# Swapping side chains on a minibinder for a helix-turn-helix protein

The target was a helix-turn-helix DNA binding protein, or possibly one domain of it.

Target sequence: MSDMMTGAELKVQLTGLGLTPVWLAERLGVASRTIIRWFDLPEVPAKAAAEIDRITQVTEEEMHRLVTNAEHGPLGAVIRTERTDHQAVRFPNTLPATWHRALTYRVVYALRSSGLNVTVEYEDPFNHGASGESA

The starting design was a 78-residue minibinder: GLEEIIEEFREDIEEDFSHLDGSEEDIAERREFVELDVKVLTAEHGLSEEQEAQLRAAAAETAEAAIAILRERGRANQ

Predicted starting complex, target first:
């Protein structure tokens, strides 16, 4: 039911997406306590549900892309994840590093369930491109 | 106490309206958020009917003051 979301589901979805009430509050232009109060509602405002649905779709699409890429590559996969809110956070609508790590969890879980050996490493925010690839 | 609850709620209401460009659709939506918050706060703190009425009145006063500011800002920018 993408048209209706309980407060409990909003809370669950935020957790699973690696997002916070503060992050969502800034996105919707409301106080963070307003978001937290919505957790106790039988139905959250449609604007919140719609935003969560949009982010969920983006996350699923990116997860499937990353899984597909890894499955067509070497048997041992290295999956890169964000350590901190880096350059991508300077825009108010950019998804935070905690979301990226939640995305990484989904990717790793899917790949390991398919029998791949998976190593997780951080993206290197400095001149670490010398890890054997052309920087 | 109730007075602390009211003051925190006023802050939230002011923030909930502060980012709007003044469209009546967005204003109506934020009024709905205020009513939902009154219900949640009433249940959370076990407020009596009299206390809930006081909370609702304080919330309405704050919301309408914020709305008046938004409408004045929109007129000044024409």
């Amino acid at each position: 039911m993408s048209d209706m979301m309980t407060g409990a589901e909003l809370k669950v979805q935020l957790t699973g997406l690696g997002l916070t009430p503060v992050w969502l509050a800034e996105r919707l232009g409301v106080a963070s306590r307003t978001i937290i109060r919505w957790f106790d509602l039988p139905e959250v405002p449609a604007k919140a549900a719609a935003e969560i649905d949009r982010i969920t779709q983006v996350t699923e699409e990116e997860m499937h892309r990353l899984v597909t890429n890894a499955e067509h590559g070497p048997l041992g996969a290295v999956i890169r994840t964000e350590r901190t809110d880096h350059q991508a956070v300077r825009f108010p609508n950019t998804l935070p590093a905690t979301w990226h790590r939640a995305l990484t969890y989904r990717v790793v879980y899917a790949l390991r369930s398919s029998g791949l050996n998976v190593t997780v490493e951080y993206e290197d925010p400095f001149n670490h491109g010398a890890s054997g690839e052309s920087a | 106490g109730l007075e602390e609850i009211i003051e925190e709620f006023r802050e939230d209401i002011e923030e909930d309206f502060s980012h709007l460009d003044g469209s009546e659709e967005d204003i109506a939506e934020r009024r709905e958020f205020v009513e939902l918050d009154v219900k949640v706060l009433t249940a959370e703190h076990g407020l009596s009917e009299e206390q809930e009425a006081q909370l609702r009145a304080a919330a309405a006063e704050t919301a309408e003051a914020a709305i008046a500011i938004l409408r004045e800002r929109g007129r000044a920018n024409q």

The site on the target ran from L28 to K47. It included the helical residues R33, T34, R37, W38, D40 and K47, and the loop residues G29, V30, A31, L41 and P45. The binder met it mainly with its first two helices.

Each candidate carried one swap and was compared with the template, the best design up to that point. All structures and binding effects described here were computed, and none was measured.

## 1. D37->W

Binder D37, on helix 2, lay against target R37 and formed a salt bridge with it. With tryptophan there, predicted affinity fell sharply, and the model could no longer place the binder reliably. The swap removed a charge and added a large ring system, which probably did not fit beside the arginine.

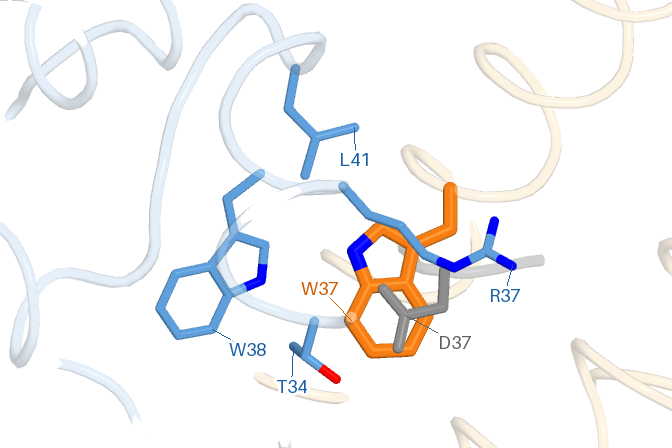
D37->W near target T34, R37, W38 and L41, with the old side chain in gray, the new one in orange and the target's residues in blue. These views use one predicted model apiece and draw its polar contacts as dashes; the text follows the consensus of the predictions, so the two can differ.

## 2. L41->R

Binder L41, further along helix 2, also rested against target R37. The arginine candidate was far less likely to bind, by the model, and had no dependable bound structure. A longer, positively charged side chain may have both crowded and repelled the target's arginine.

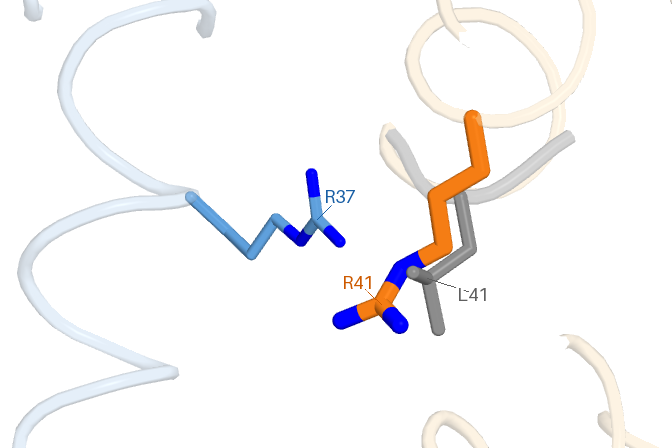
L41->R on the binder, beside target R37.

## 3. D16->E

On helix 1, binder D16 touched target V30 and T34, and hydrogen-bonded to T34 and the backbone of A31. Lengthening it to glutamate was expected to hurt badly, and the binding arrangement became uncertain. Since the charge was unchanged, the likely cause was the extra methylene, which would push the carboxylate out of position for those bonds.

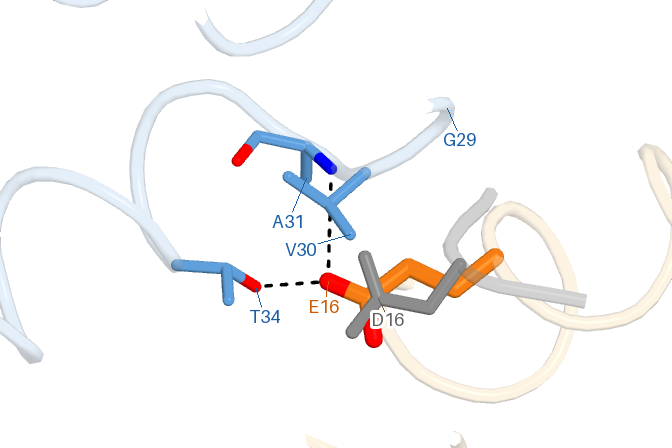
D16->E with target G29, V30, A31 and T34.

## 4. F33->E

Binder F33, on helix 2, nestled against target V30, W38 and P45. Glutamate in its place was expected to reduce affinity greatly. No convincing complex emerged, probably because a charged group is costly to bury on a nonpolar patch and cannot replace the surface of an aromatic ring.

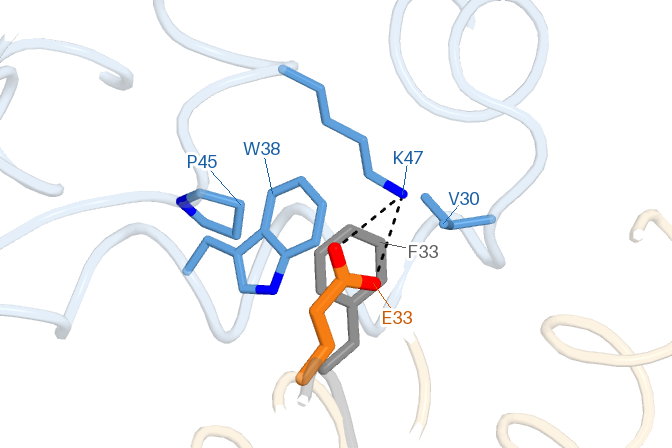
F33->E with target V30, W38, P45 and K47.

## 5. A43->R

Binder A43, on helix 2, had no consistent contact with the target. When it became arginine, predicted affinity rose, and this candidate became the template.

The new side chain hydrogen-bonded to the backbone of target D40. Arginine is long and rich in hydrogen-bond donors, so it plausibly extended the interface to a partner beyond the reach of alanine.

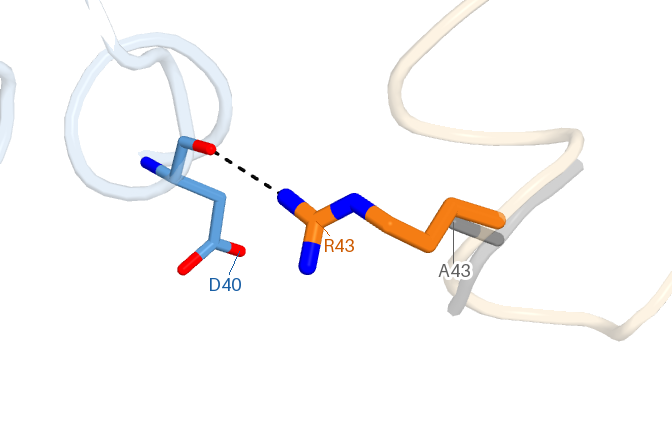
A43->R and target D40.

## 6. L41->F

This swap exchanged binder L41, which leaned on target R37, for an aromatic ring. The candidate was far inferior by the score and lacked a trustworthy docked position. Phenylalanine added no charge, so repulsion could not explain both results at this position. Limited room for anything larger than leucine would account for both.

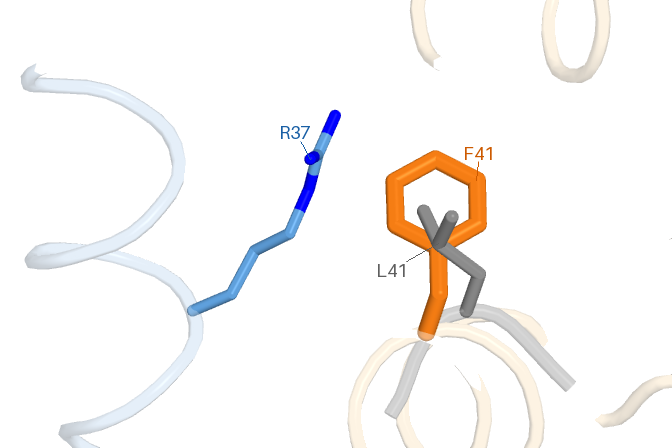
L41->F next to target R37.

## 7. D37->S

Binder D37, still paired with target R37 through a salt bridge, was shortened to serine. The swap was expected to enhance affinity, so the template now carried both A43->R and D37->S.

S37 made a hydrogen bond to target R37, showing that the model did not need a salt bridge from this position. Together with the tryptophan result, this suggested a tight space suited to a small polar group. Binder D12 already paired with the same arginine, which may have made a second acid unnecessary.

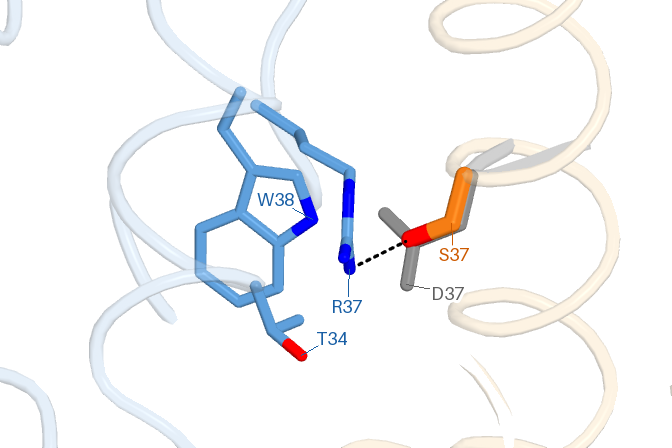
D37->S with target T34, R37 and W38.

## 8. E15->P

In the template, binder E15 on helix 1 lay against target V30 and A31. Proline made the design much less likely to bind, by the model, and left its placement unresolved. Proline lacks the backbone NH that a helix needs, so it may have distorted the turn holding binder D16. The result therefore said little about glutamate itself.

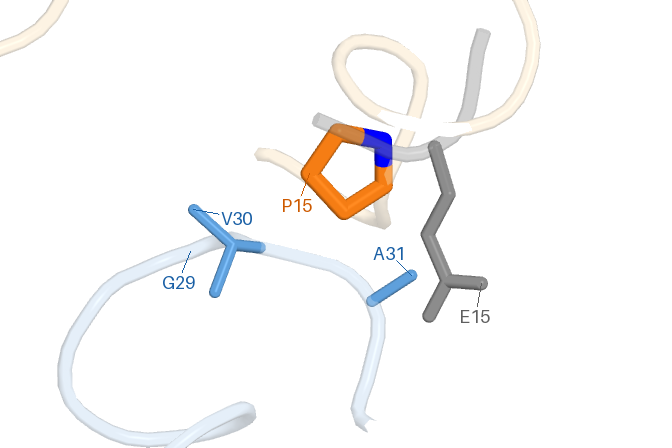
E15->P with target G29, V30 and A31.

## 9. D16->L

Here leucine replaced binder D16, which touched target V30 and hydrogen-bonded to T34 and the A31 backbone. Predicted affinity fell steeply, with no reliable complex to inspect. Leucine branches like aspartate, but its side chain cannot form hydrogen bonds. Read alongside the glutamate result, this implied that the position needed both polarity and the proper length.

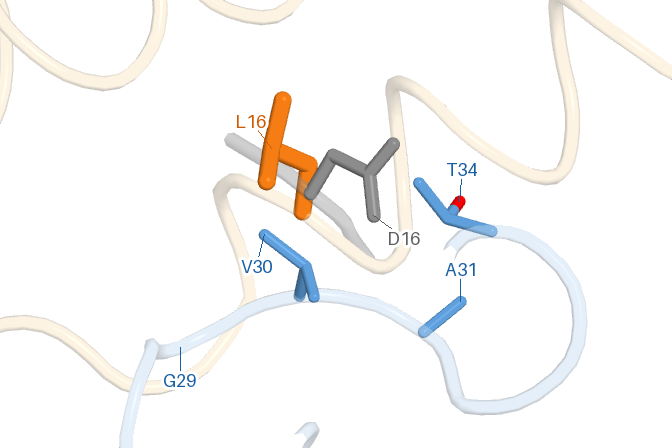
D16->L with target G29, V30, A31 and T34.

## 10. E29->A

Binder E29, on helix 2, lay along target K47 and formed a salt bridge with it. Trimming it to alanine was expected to hurt considerably.

A29 had no lasting contact with the target. Binder D26 picked up a salt bridge to K47, but that apparently did not make up for the one lost.

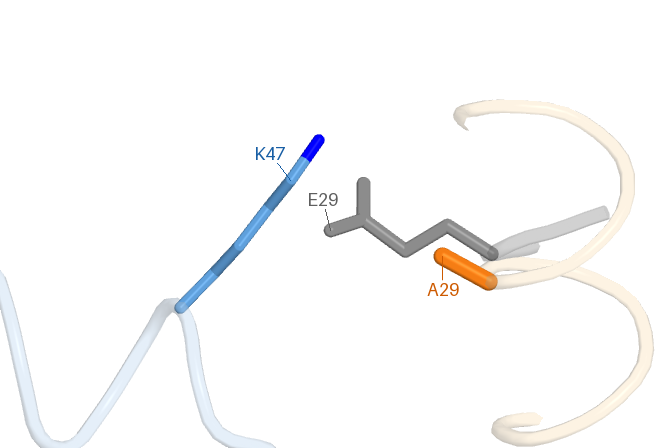
E29->A and target K47.

## 11. D12->Q

Binder D12, on helix 1, touched target A31 and R33 and formed salt bridges with both R33 and R37. The glutamine candidate scored as far inferior to the template.

Q12 touched target T34 and hydrogen-bonded to T34 and R37, but both salt bridges were gone. Elsewhere, binder E11 lost its salt bridge to R33, H19 its contact with G29, and S37 its hydrogen bond to R37. Neutral hydrogen bonds seemed a poor substitute for an acid holding two arginines.

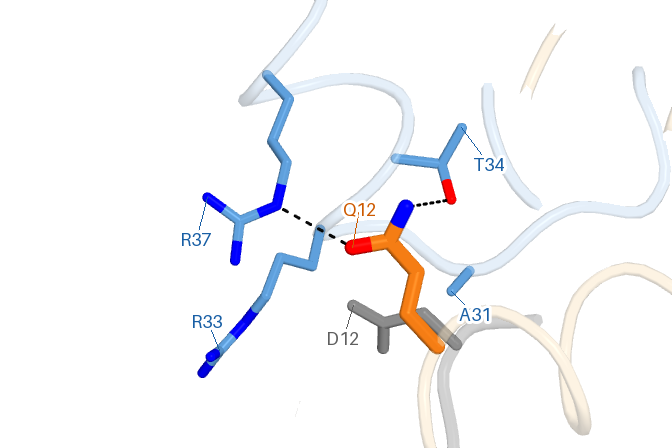
D12->Q with target A31, R33, T34 and R37.

## 12. E29->Q

Binder E29, the partner of target K47, was changed to its neutral amide. This was expected to reduce affinity by a wide margin.

Q29 touched target P45 instead of K47, and binder S37 lost its hydrogen bond to target R37. Because glutamine is about the size of glutamate, the missing negative charge was the likeliest cause here, as with alanine.

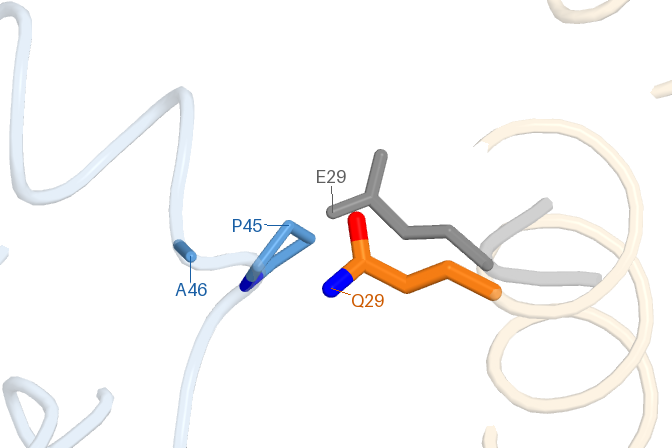
E29->Q near target P45 and A46, with the old binder overlaid on the new pose.

## 13. D12->P

Proline took the place of binder D12, which bridged target R33 and R37. Predicted affinity dropped heavily.

P12 kept only a contact with target R33. Binder E8 no longer lay against that arginine, and binder S37 lost its bond to target R37. Proline may have strained helix 1, but the loss shared with glutamine was the charge.

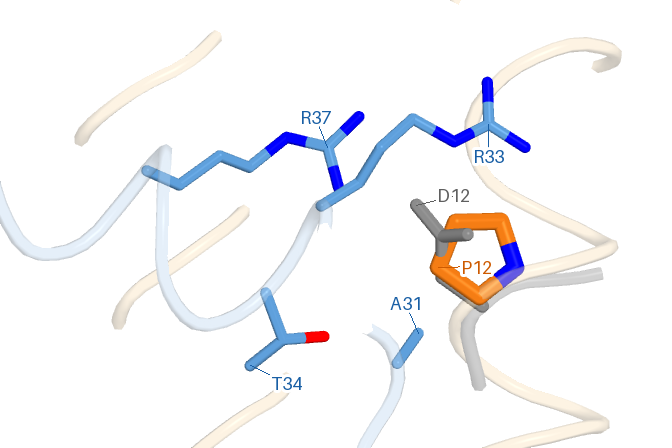
D12->P with target A31, R33, T34 and R37.

## 14. L36->A

Binder L36, on helix 2, covered target L41 and P45. With alanine, the candidate was less likely to bind, by the model, though the setback was smaller than the earlier ones.

A36 still reached target L41 but not P45, and the surrounding contacts shifted. Binder D26 took over the K47 salt bridge from E29, while binder R30 moved away from K47 and hydrogen-bonded to the target's G29 backbone. Binder F33 also gained a contact with target L41. These adjustments probably could not replace the leucine's nonpolar surface.

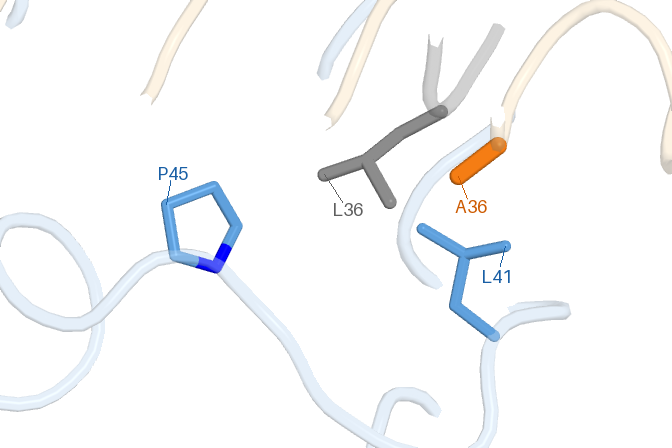
L36->A with target L41 and P45.

## 15. L36->F

The same binder leucine, in contact with target L41 and P45, was enlarged to phenylalanine. The swap was expected to hurt severely, and the model found no credible way to seat the binder. Alanine had seemingly underfilled this space, and a rigid ring probably overfilled it.

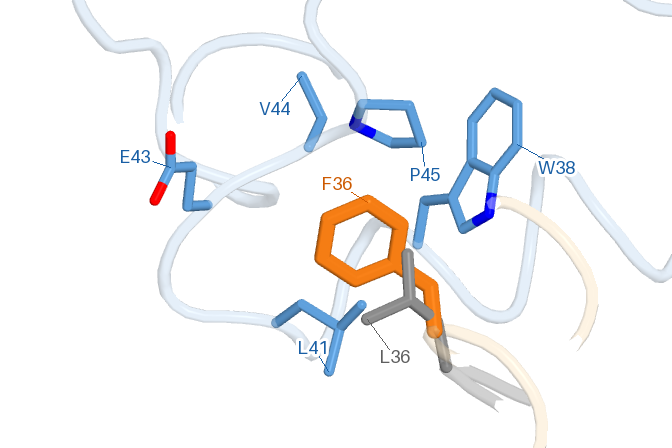
L36->F with target W38, L41, E43, V44 and P45.

## 16. E29->K

This swap reversed the charge of binder E29, which paired with target K47. The candidate was greatly inferior by the score.

K29 made no stable contact with the target. Binder R30 lost its backbone hydrogen bond to target L28, and both R30 and F33 left target V30. Binder F33 gained target L41 and V44, and binder V40 gained target D40, suggesting that helix 2 had slid. Repulsion from K47 may have contributed, but all three swaps here had removed the acid.

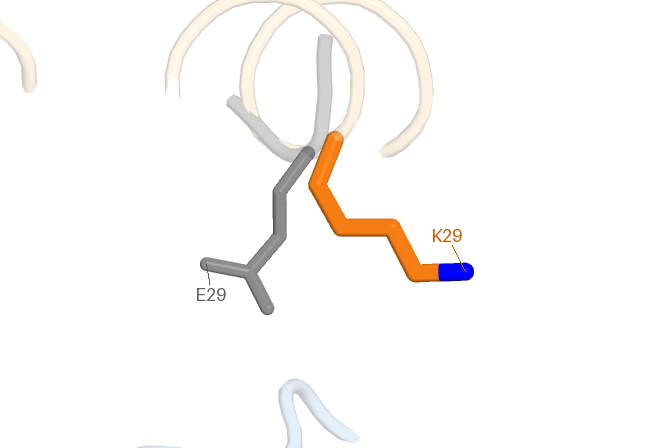
E29->K with the old binder overlaid on the new pose and no target residue near enough to be drawn.

## The final design and what this target wants

The best design was candidate 7, carrying A43->R and D37->S: GLEEIIEEFREDIEEDFSHLDGSEEDIAERREFVELSVKVLTREHGLSEEQEAQLRAAAAETAEAAIAILRERGRANQ

Its predicted affinity was far above that of the start, and its interface was modelled with confidence. The R43 hydrogen bond seen in candidate 5 was not among its steady contacts, so the reason for that swap's benefit remained tentative.

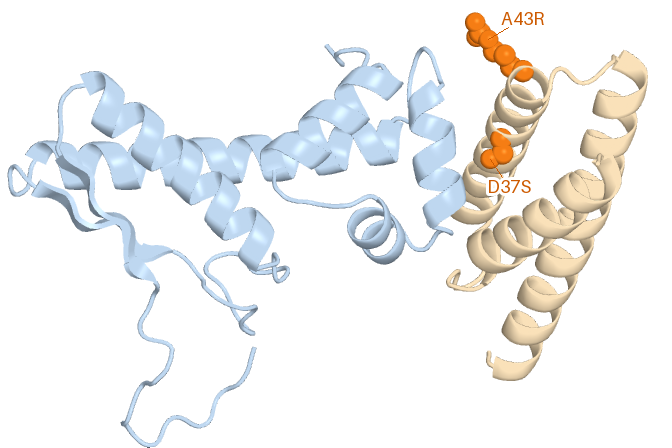
The final complex, with the target in pale blue, the binder in pale orange and the side chains changed by A43->R and D37->S as orange spheres.

The predictions favored acids facing the target's basic residues: binder D12 against R33 and R37, and binder E29 against K47. Binder E8 and E11 also paired with target R33, although neither was varied. At binder position 16, the model preferred a short aspartate that could hydrogen-bond to target T34 and the A31 backbone.

The nonpolar patch of target V30, W38, L41 and P45 was best served by binder F33 and L36. Beside target R37, the predictions favored a small polar serine at binder position 37 and leucine at 41, with arginine preferred to alanine at 43.

They argued against bulkier side chains at binder positions 36, 37 and 41, an acid at 33, loss of the negative charge at 12 or 29, a longer or nonpolar residue at 16, and proline in the contacting stretch of helix 1.